Optimizing a minibinder against the Obg domain of Prochlorococcus marinus GTPase Obg

A binder that covers a protein surface strips water from it. This is favorable for nonpolar side chains but costly for charged groups and exposed backbone, unless they find new partners. The site considered here, on the Obg domain of the GTPase Obg from Prochlorococcus marinus, presented both kinds of chemistry: a tryptophan and several aliphatic residues lay among acidic side chains and polar loops. The problem was to cover this mixed surface with a helical minibinder of 65 residues.

Target sequence: MQFIDQANIILKAGKGGNGIVSFRREKFVPAGGPSGGNGGKGGSIILVADNNLQTLLDFKFNREIFAKDGFKGGPNKRSGASGENTILKVPCGTEVRDVHTGIILGDLTIDKQSLTIAHGGRGGHGNAYYLSNQNRAPESFTEGQEGEIWEVQLELKLL

Starting binder sequence: SRMERRLRGLQRTAAALKPKMSGIVQRLLAQMLQMLQEKADAGDVKEFNRLAKYAAKRLRQVAKQ

All structures and outcomes below were computed from models of the interface, and none was measured. Each design was made by editing the baseline, the best design up to that point, and was compared with it. Residues numbered 65 or below belong to the binder, and those numbered 98 or above to the target.

Design 1. Q31F+Y54F altered both of the binder helices that faced the target. Gln31, in helix 2, had rested against target Ile103, while Tyr54, in helix 3, had hydrogen-bonded to Asp98 and packed against it, His100 and Thr101. The pair was predicted to be very harmful, and no reliable bound arrangement emerged. Removing the tyrosine hydroxyl may have left Asp98 without a partner, but the added bulk at position 31 could also have been responsible.

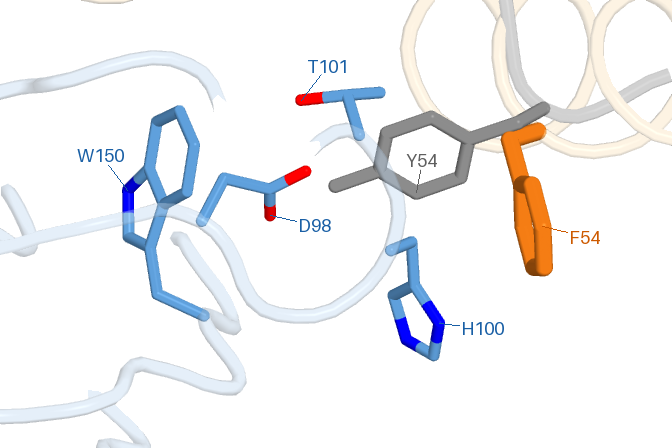
Y54F is shown with the old side chain in gray, the new one in orange, and target Asp98, His100, Thr101 and Trp150 in blue. Throughout, dashed lines are the polar contacts of just the one model drawn; only those that persist from model to model count as bonds in the text.

Design 2. L28F+A40L enlarged two residues of helix 2. Leu28 had lain against target Asp98, Ile103 and Trp150, whereas Ala40 had made no consistent contact. Predicted affinity was higher, and this design became the baseline. Phe28 kept the leucine's partners and also reached Thr101 and Leu105, while Leu40 stayed clear of the target. Elsewhere, binder Ser22, Lys64 and Gln65 gained hydrogen bonds, and Arg27 lost one. Fuller coverage of the nonpolar patch by the ring was the likeliest explanation, although the two edits were not separated.

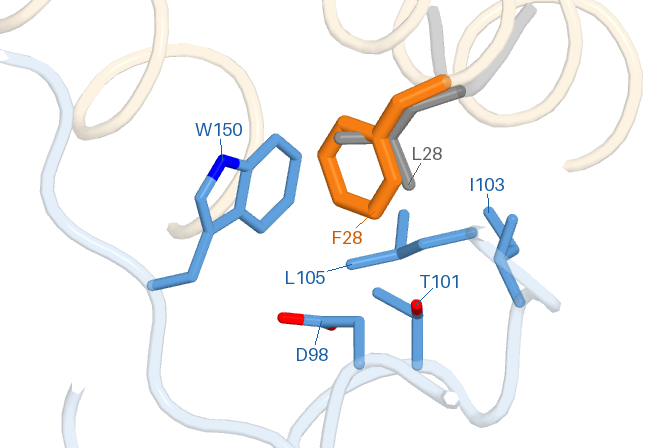
L28F is shown with target Asp98, Thr101, Ile103, Leu105 and Trp150.

Design 3. M32P replaced a methionine in the middle of helix 2 that had touched target Thr101 and Ile103. The design scored far below the baseline and yielded no dependable model of the complex. Proline lacks the amide hydrogen that a helix needs, so it probably distorted the segment carrying Phe28.

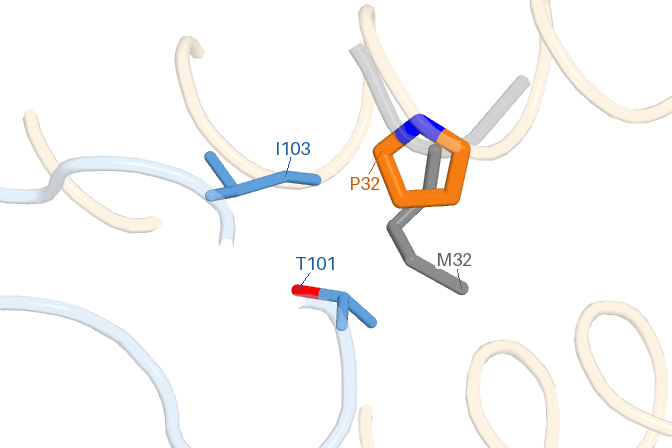
M32P is shown with target Thr101 and Ile103.

Design 4. R50M+K64I exchanged two basic residues of helix 3 for nonpolar ones. Arg50 had hydrogen-bonded to the backbone of target His100, and Lys64 had lain against Glu146, with a hydrogen bond between their backbones. Predicted affinity fell sharply. Met50 made no lasting contact, and Ile64 packed against Gln145 instead. The loss of polar links at two distant points could explain the fall, but their shares were unknown.

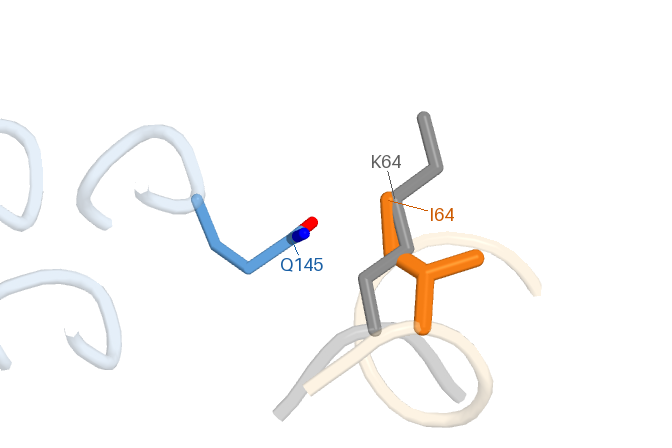
K64I is shown with target Gln145, with the old binder superimposed on the new pose.

Design 5. F28E put a carboxylate in place of the ring that spanned target Asp98, Thr101, Ile103, Leu105 and Trp150. This edit was predicted to be severely harmful, leaving the binder without a credible placement. Glutamate would presumably have had to shed water among nonpolar residues while facing the like charge of Asp98.

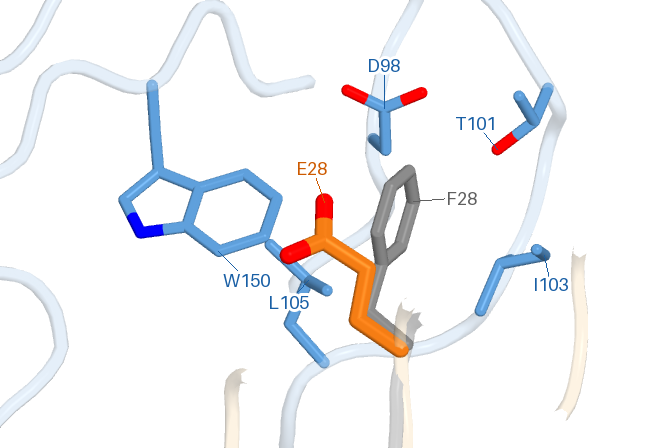
F28E is shown on the earlier design's pose, with target Asp98, Thr101, Ile103, Leu105 and Trp150.

Design 6. S22A+Q31S shortened two polar side chains. Ser22, in the loop before helix 2, had touched target His119 and hydrogen-bonded to Glu148, and Gln31 had packed against Ile103. The result scored well below the baseline. Ala22 lost the hydrogen bond and only grazed His119, although Ser31 still reached Ile103. Binder Ile24 also left Trp150, and the backbone bonds of Lys64 and Gln65 disappeared. These scattered losses suggested a general loosening that could not be assigned to either edit.

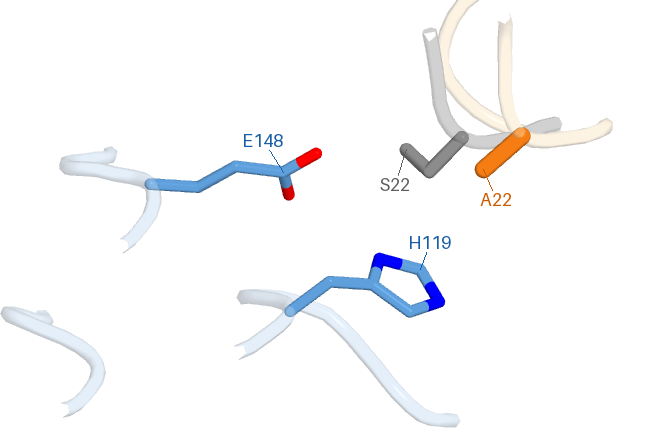
S22A is shown with target His119 and Glu148.

Design 7. Q61H changed a glutamine late in helix 3 that had only brushed target Ile149. The edit was predicted to be helpful and was carried forward. His61 packed against Glu146 and Ile149 and hydrogen-bonded to the backbone of Gly147, although binder Gln65 lost contact with Glu148. Imidazole offers both a flat face and hydrogen-bonding nitrogens, which probably suited this junction of nonpolar side chain and exposed backbone.

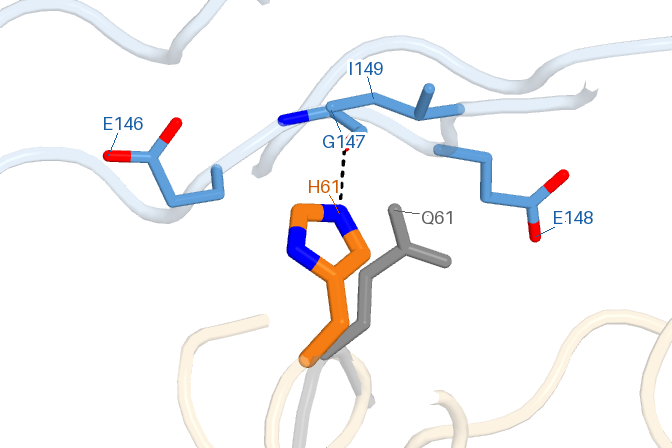
Q61H is shown with target Glu146, Gly147, Glu148 and Ile149.

Design 8. L51V+K64E combined a smaller side chain with a charge reversal in helix 3. Leu51 had made marginal contact with target Thr101, and Lys64 had held Glu146 through packing and a backbone hydrogen bond. Predicted affinity was lower. Val51 lost its hold on the target, and Glu64 only skimmed Arg122 and Gln145. Binder His61 and Gln65 gained contacts, but Ser22 lost His119 and Glu148, and Ile24 lost Trp150. This design alone could not show which edit mattered.

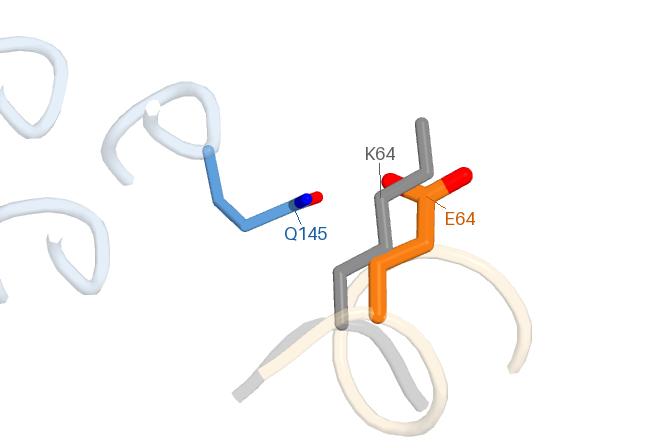
K64E is shown with target Gln145, with the old binder superimposed on the new pose.

Design 9. V25T+R58Q edited two neighbors of target Trp150. Val25, in helix 2, had packed against it and Glu148, while Arg58, in helix 3, had lain against it and hydrogen-bonded to the backbone of Ile149. The design scored level with the baseline and was not adopted. Thr25 hydrogen-bonded to Glu148, Gln58 made only slight contact with Ile149, and binder Gln65 lost its bond to Gln145. The new hydrogen bond may have offset the losses, or the lost contacts may have been worth little.

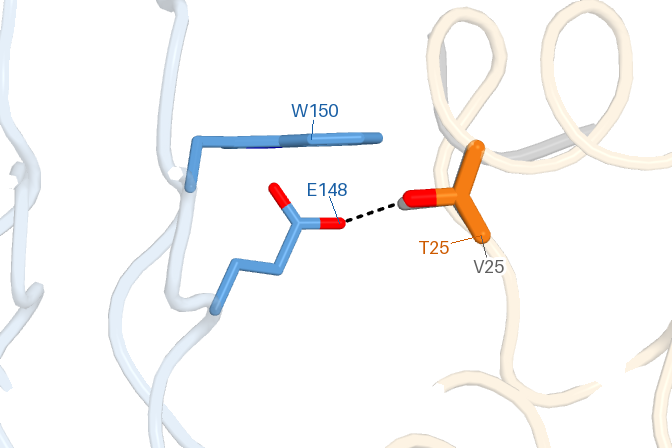
V25T is shown with target Glu148 and Trp150.

Design 10. K64E was next made alone, again replacing the lysine that lay against target Glu146 and bonded to its backbone. It was predicted to be harmless, but offered no gain and was not kept. Much as in design 8, Glu64 left Glu146, and Ser22 and Ile24 lost contacts. Binder His61 and Gln65 formed new hydrogen bonds with Glu146 and Arg122, respectively, perhaps in compensation. The comparison implicated L51V in the earlier decline, at least in that pairing, possibly because valine favors a helix less than leucine does.

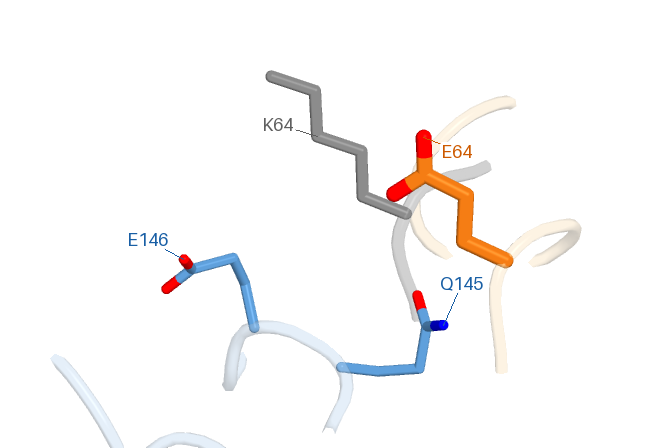
K64E is shown with target Gln145 and Glu146.

Design 11. M32L substituted a branched side chain for the helix 2 methionine, which in this baseline touched target Thr101. The design scored above the baseline and replaced it. Leu32 also packed against Thr101, and binder Ile24 lost Leu115, so the contacts did not explain the gain. Leucine is less flexible than methionine and may have paid a smaller price for being held in place.

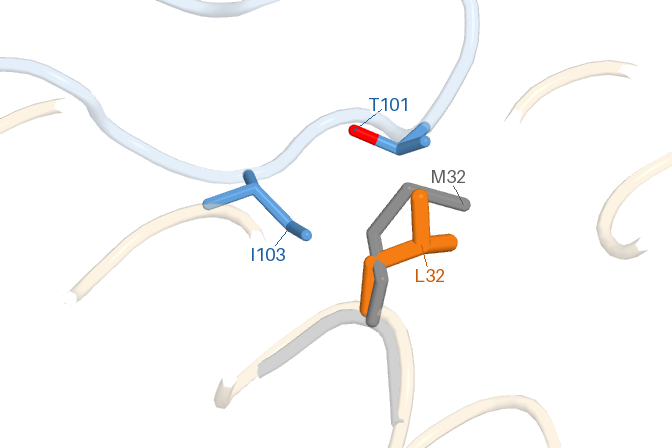
M32L is shown with target Thr101 and Ile103.

Design 12. Q31M replaced the glutamine beside target Ile103 with a nonpolar chain of similar length. Predicted affinity was essentially unchanged, and the baseline stood. Met31 kept the contact, and binder Arg27 gained hydrogen bonds to the backbone of Ile104 and Leu105. The glutamine amide was apparently dispensable.

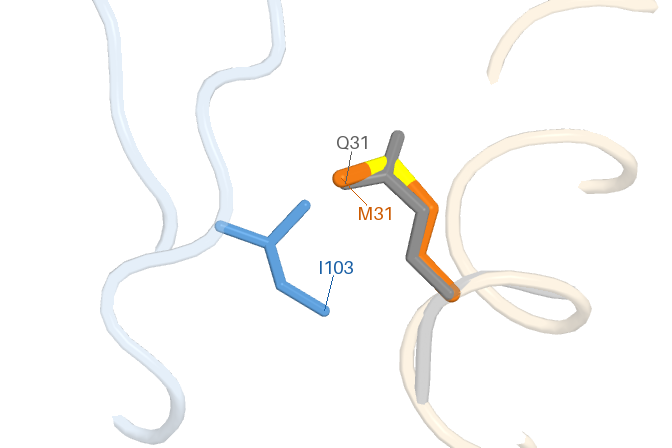
Q31M is shown with target Ile103.

Design 13. Q65N shortened the binder's last residue, whose backbone had hydrogen-bonded to target Gln145. The edit was predicted to be neutral and was set aside. Asn65 packed against Gln145 instead, and binder Lys64 lost its links to Glu146. As in design 10, the end of the chain seemed able to rearrange at little cost.

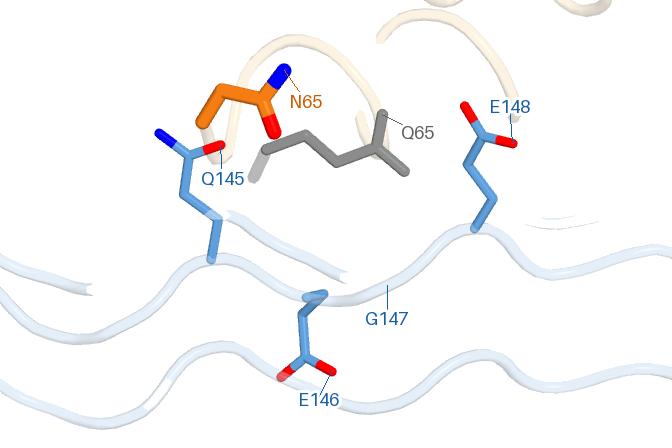
Q65N is shown with target Gln145, Glu146, Gly147 and Glu148.

Design 14. I24P+R50E changed opposite sides of the interface. Ile24, early in helix 2, had packed against target Leu105, Ile117 and Trp150, and Arg50 had bonded to the backbone of His100. Predicted affinity was much lower. Pro24 touched only His119, and Glu50 had no stable partner. Either uncovering the nonpolar patch or losing the arginine's hydrogen bond could have been costly. Arg50 had also been removed in design 4, but again alongside another edit.

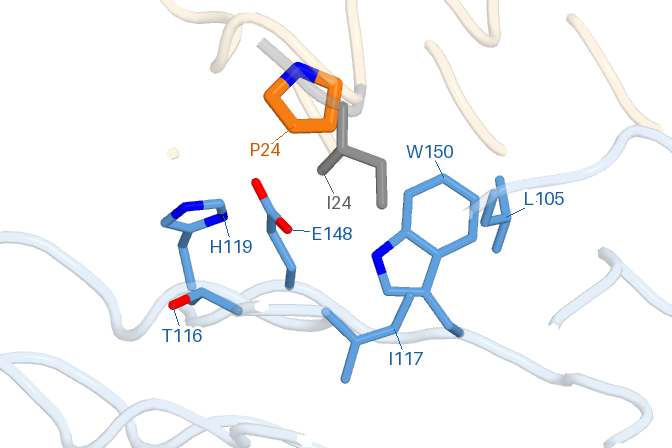
I24P is shown with target Leu105, Thr116, Ile117, His119, Glu148 and Trp150.

Design 15. F28H+R58K altered the ring that covered target Asp98, Thr101, Ile103, Leu105 and Trp150, and the arginine that met Trp150 and the Ile149 backbone. Together the edits were predicted to be harmless, though not helpful, and neither was retained. His28 kept most of the packing and hydrogen-bonded to Asp98 and Thr101, while Lys58 reproduced both contacts of the arginine. Histidine probably made up for its greater polarity by pairing with the polar rim of the patch.

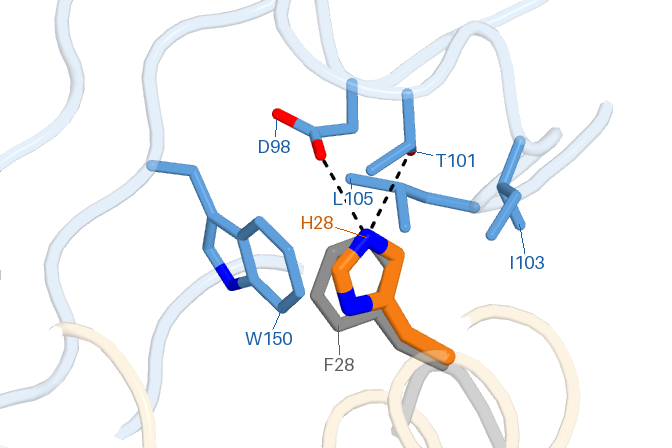
F28H is shown with target Asp98, Thr101, Ile103, Leu105 and Trp150.

Design 16. S22Q+R58A lengthened the serine that met target His119 and Glu148 and truncated the arginine that met Ile149 and Trp150. The design scored far below the baseline. The binder was modelled in a different orientation, with Gln22 against Gly106 and hydrogen-bonded to Asp107, and Ala58 against Ile103. The two original residues may have helped set the orientation together, since the contacts of each had been lost without penalty in designs 9 and 10.

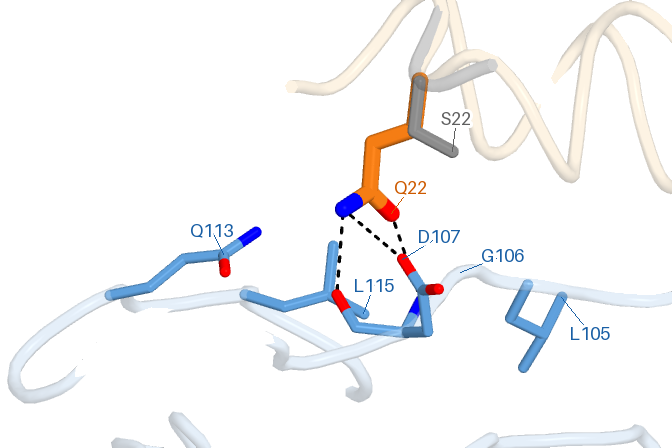
S22Q is shown with target Leu105, Gly106, Asp107, Gln113 and Leu115, with the old binder superimposed on the new pose.

Design 17. M35Q introduced an amide where a helix 2 methionine had packed against target Ile103. Predicted affinity hardly moved, so the methionine stayed. Gln35 preserved the packing and added a hydrogen bond to the backbone of Thr101. Such a bond may have done little more than replace one with water.

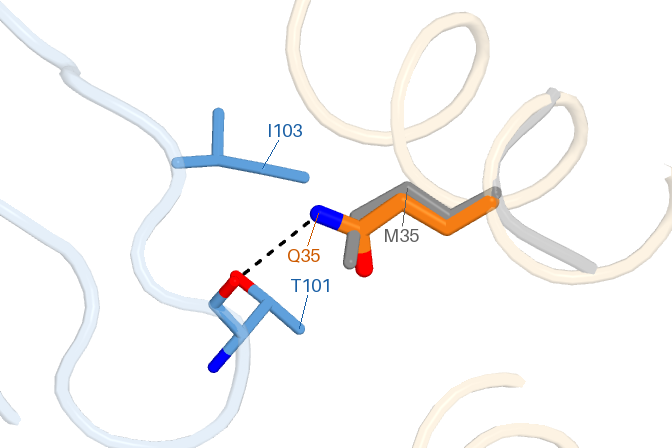
M35Q is shown with target Thr101 and Ile103.

Design 18. F28M+L32Q placed flexible chains on successive turns of helix 2. Phe28 had covered the patch from target Asp98 to Trp150, and both it and Leu32 had touched Thr101. The combination was predicted to be strongly harmful. Met28 lost Thr101 but kept the other partners, Gln32 still touched Thr101, and binder Lys64 no longer packed against Glu146. These modest changes did not account for so large a fall. Looser packing at 28 or added polarity at 32 may have contributed.

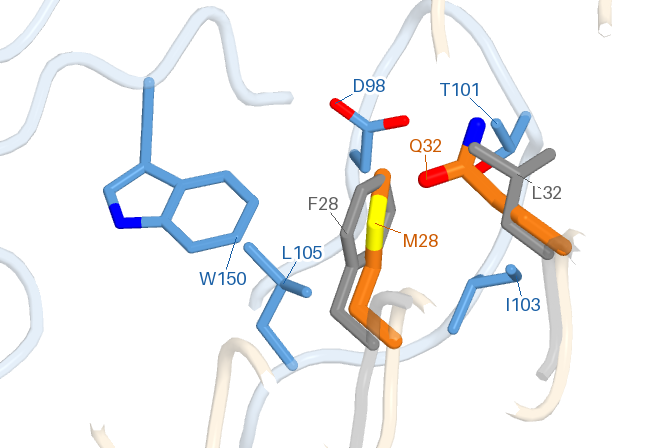
F28M+L32Q is shown with target Asp98, Thr101, Ile103, Leu105 and Trp150.

Design 19. F28D substituted a short acidic side chain for the ring lying on target Asp98, Thr101, Ile103, Leu105 and Trp150. Predicted affinity dropped steeply, and the binder could not be placed with confidence. Since glutamate had behaved alike and histidine had been tolerated alongside R58K, negative charge seemed a likelier cause than polarity itself.

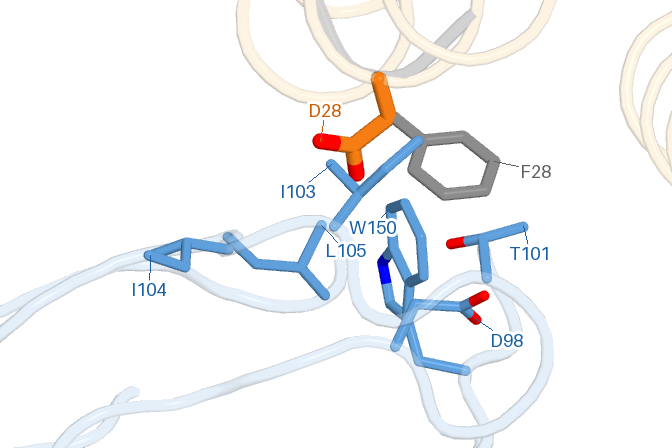
F28D is shown on the earlier design's pose, with target Asp98, Thr101, Ile103, Ile104, Leu105 and Trp150.

The best design overall was design 11, which carried L28F+M32L+A40L+Q61H. It scored far above the starting binder, and its interface was predicted with confidence.

Final binder sequence: SRMERRLRGLQRTAAALKPKMSGIVQRFLAQLLQMLQEKLDAGDVKEFNRLAKYAAKRLRHVAKQ

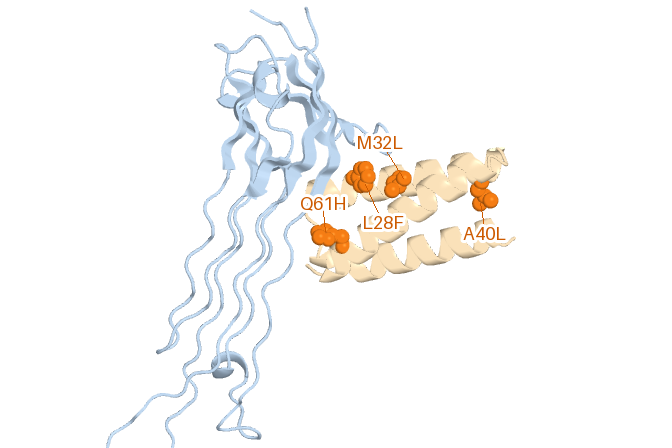
The final complex is shown with the target in pale blue, the binder in pale orange, and the side chains that differ from the start as orange spheres.

For this target, the predictions favored a binder whose helix 2 covered Ile103, Leu105, Ile117 and Trp150 with nonpolar side chains. Position 28 was central and was best served by a ring, either phenylalanine or, with no gain, histidine. Ile24 extended the cover, and leucine was preferred to methionine at 32, beside Thr101. Positions 31 and 35 each accepted glutamine or methionine.

On helix 3, the predictions favored histidine at 61, where it could both pack and bond to the Gly147 backbone. They also supported keeping Tyr54 for Asp98, Arg50 for the His100 backbone, Leu51, a long polar side chain at 58, and Ser22 in the loop near Glu148, although these were changed only in pairs. Positions 64 and 65 were more forgiving, and added hydrogen bonds did not reliably raise predicted affinity. The clearest things to avoid, according to the models, were an acidic side chain at 28 and a proline within helix 2.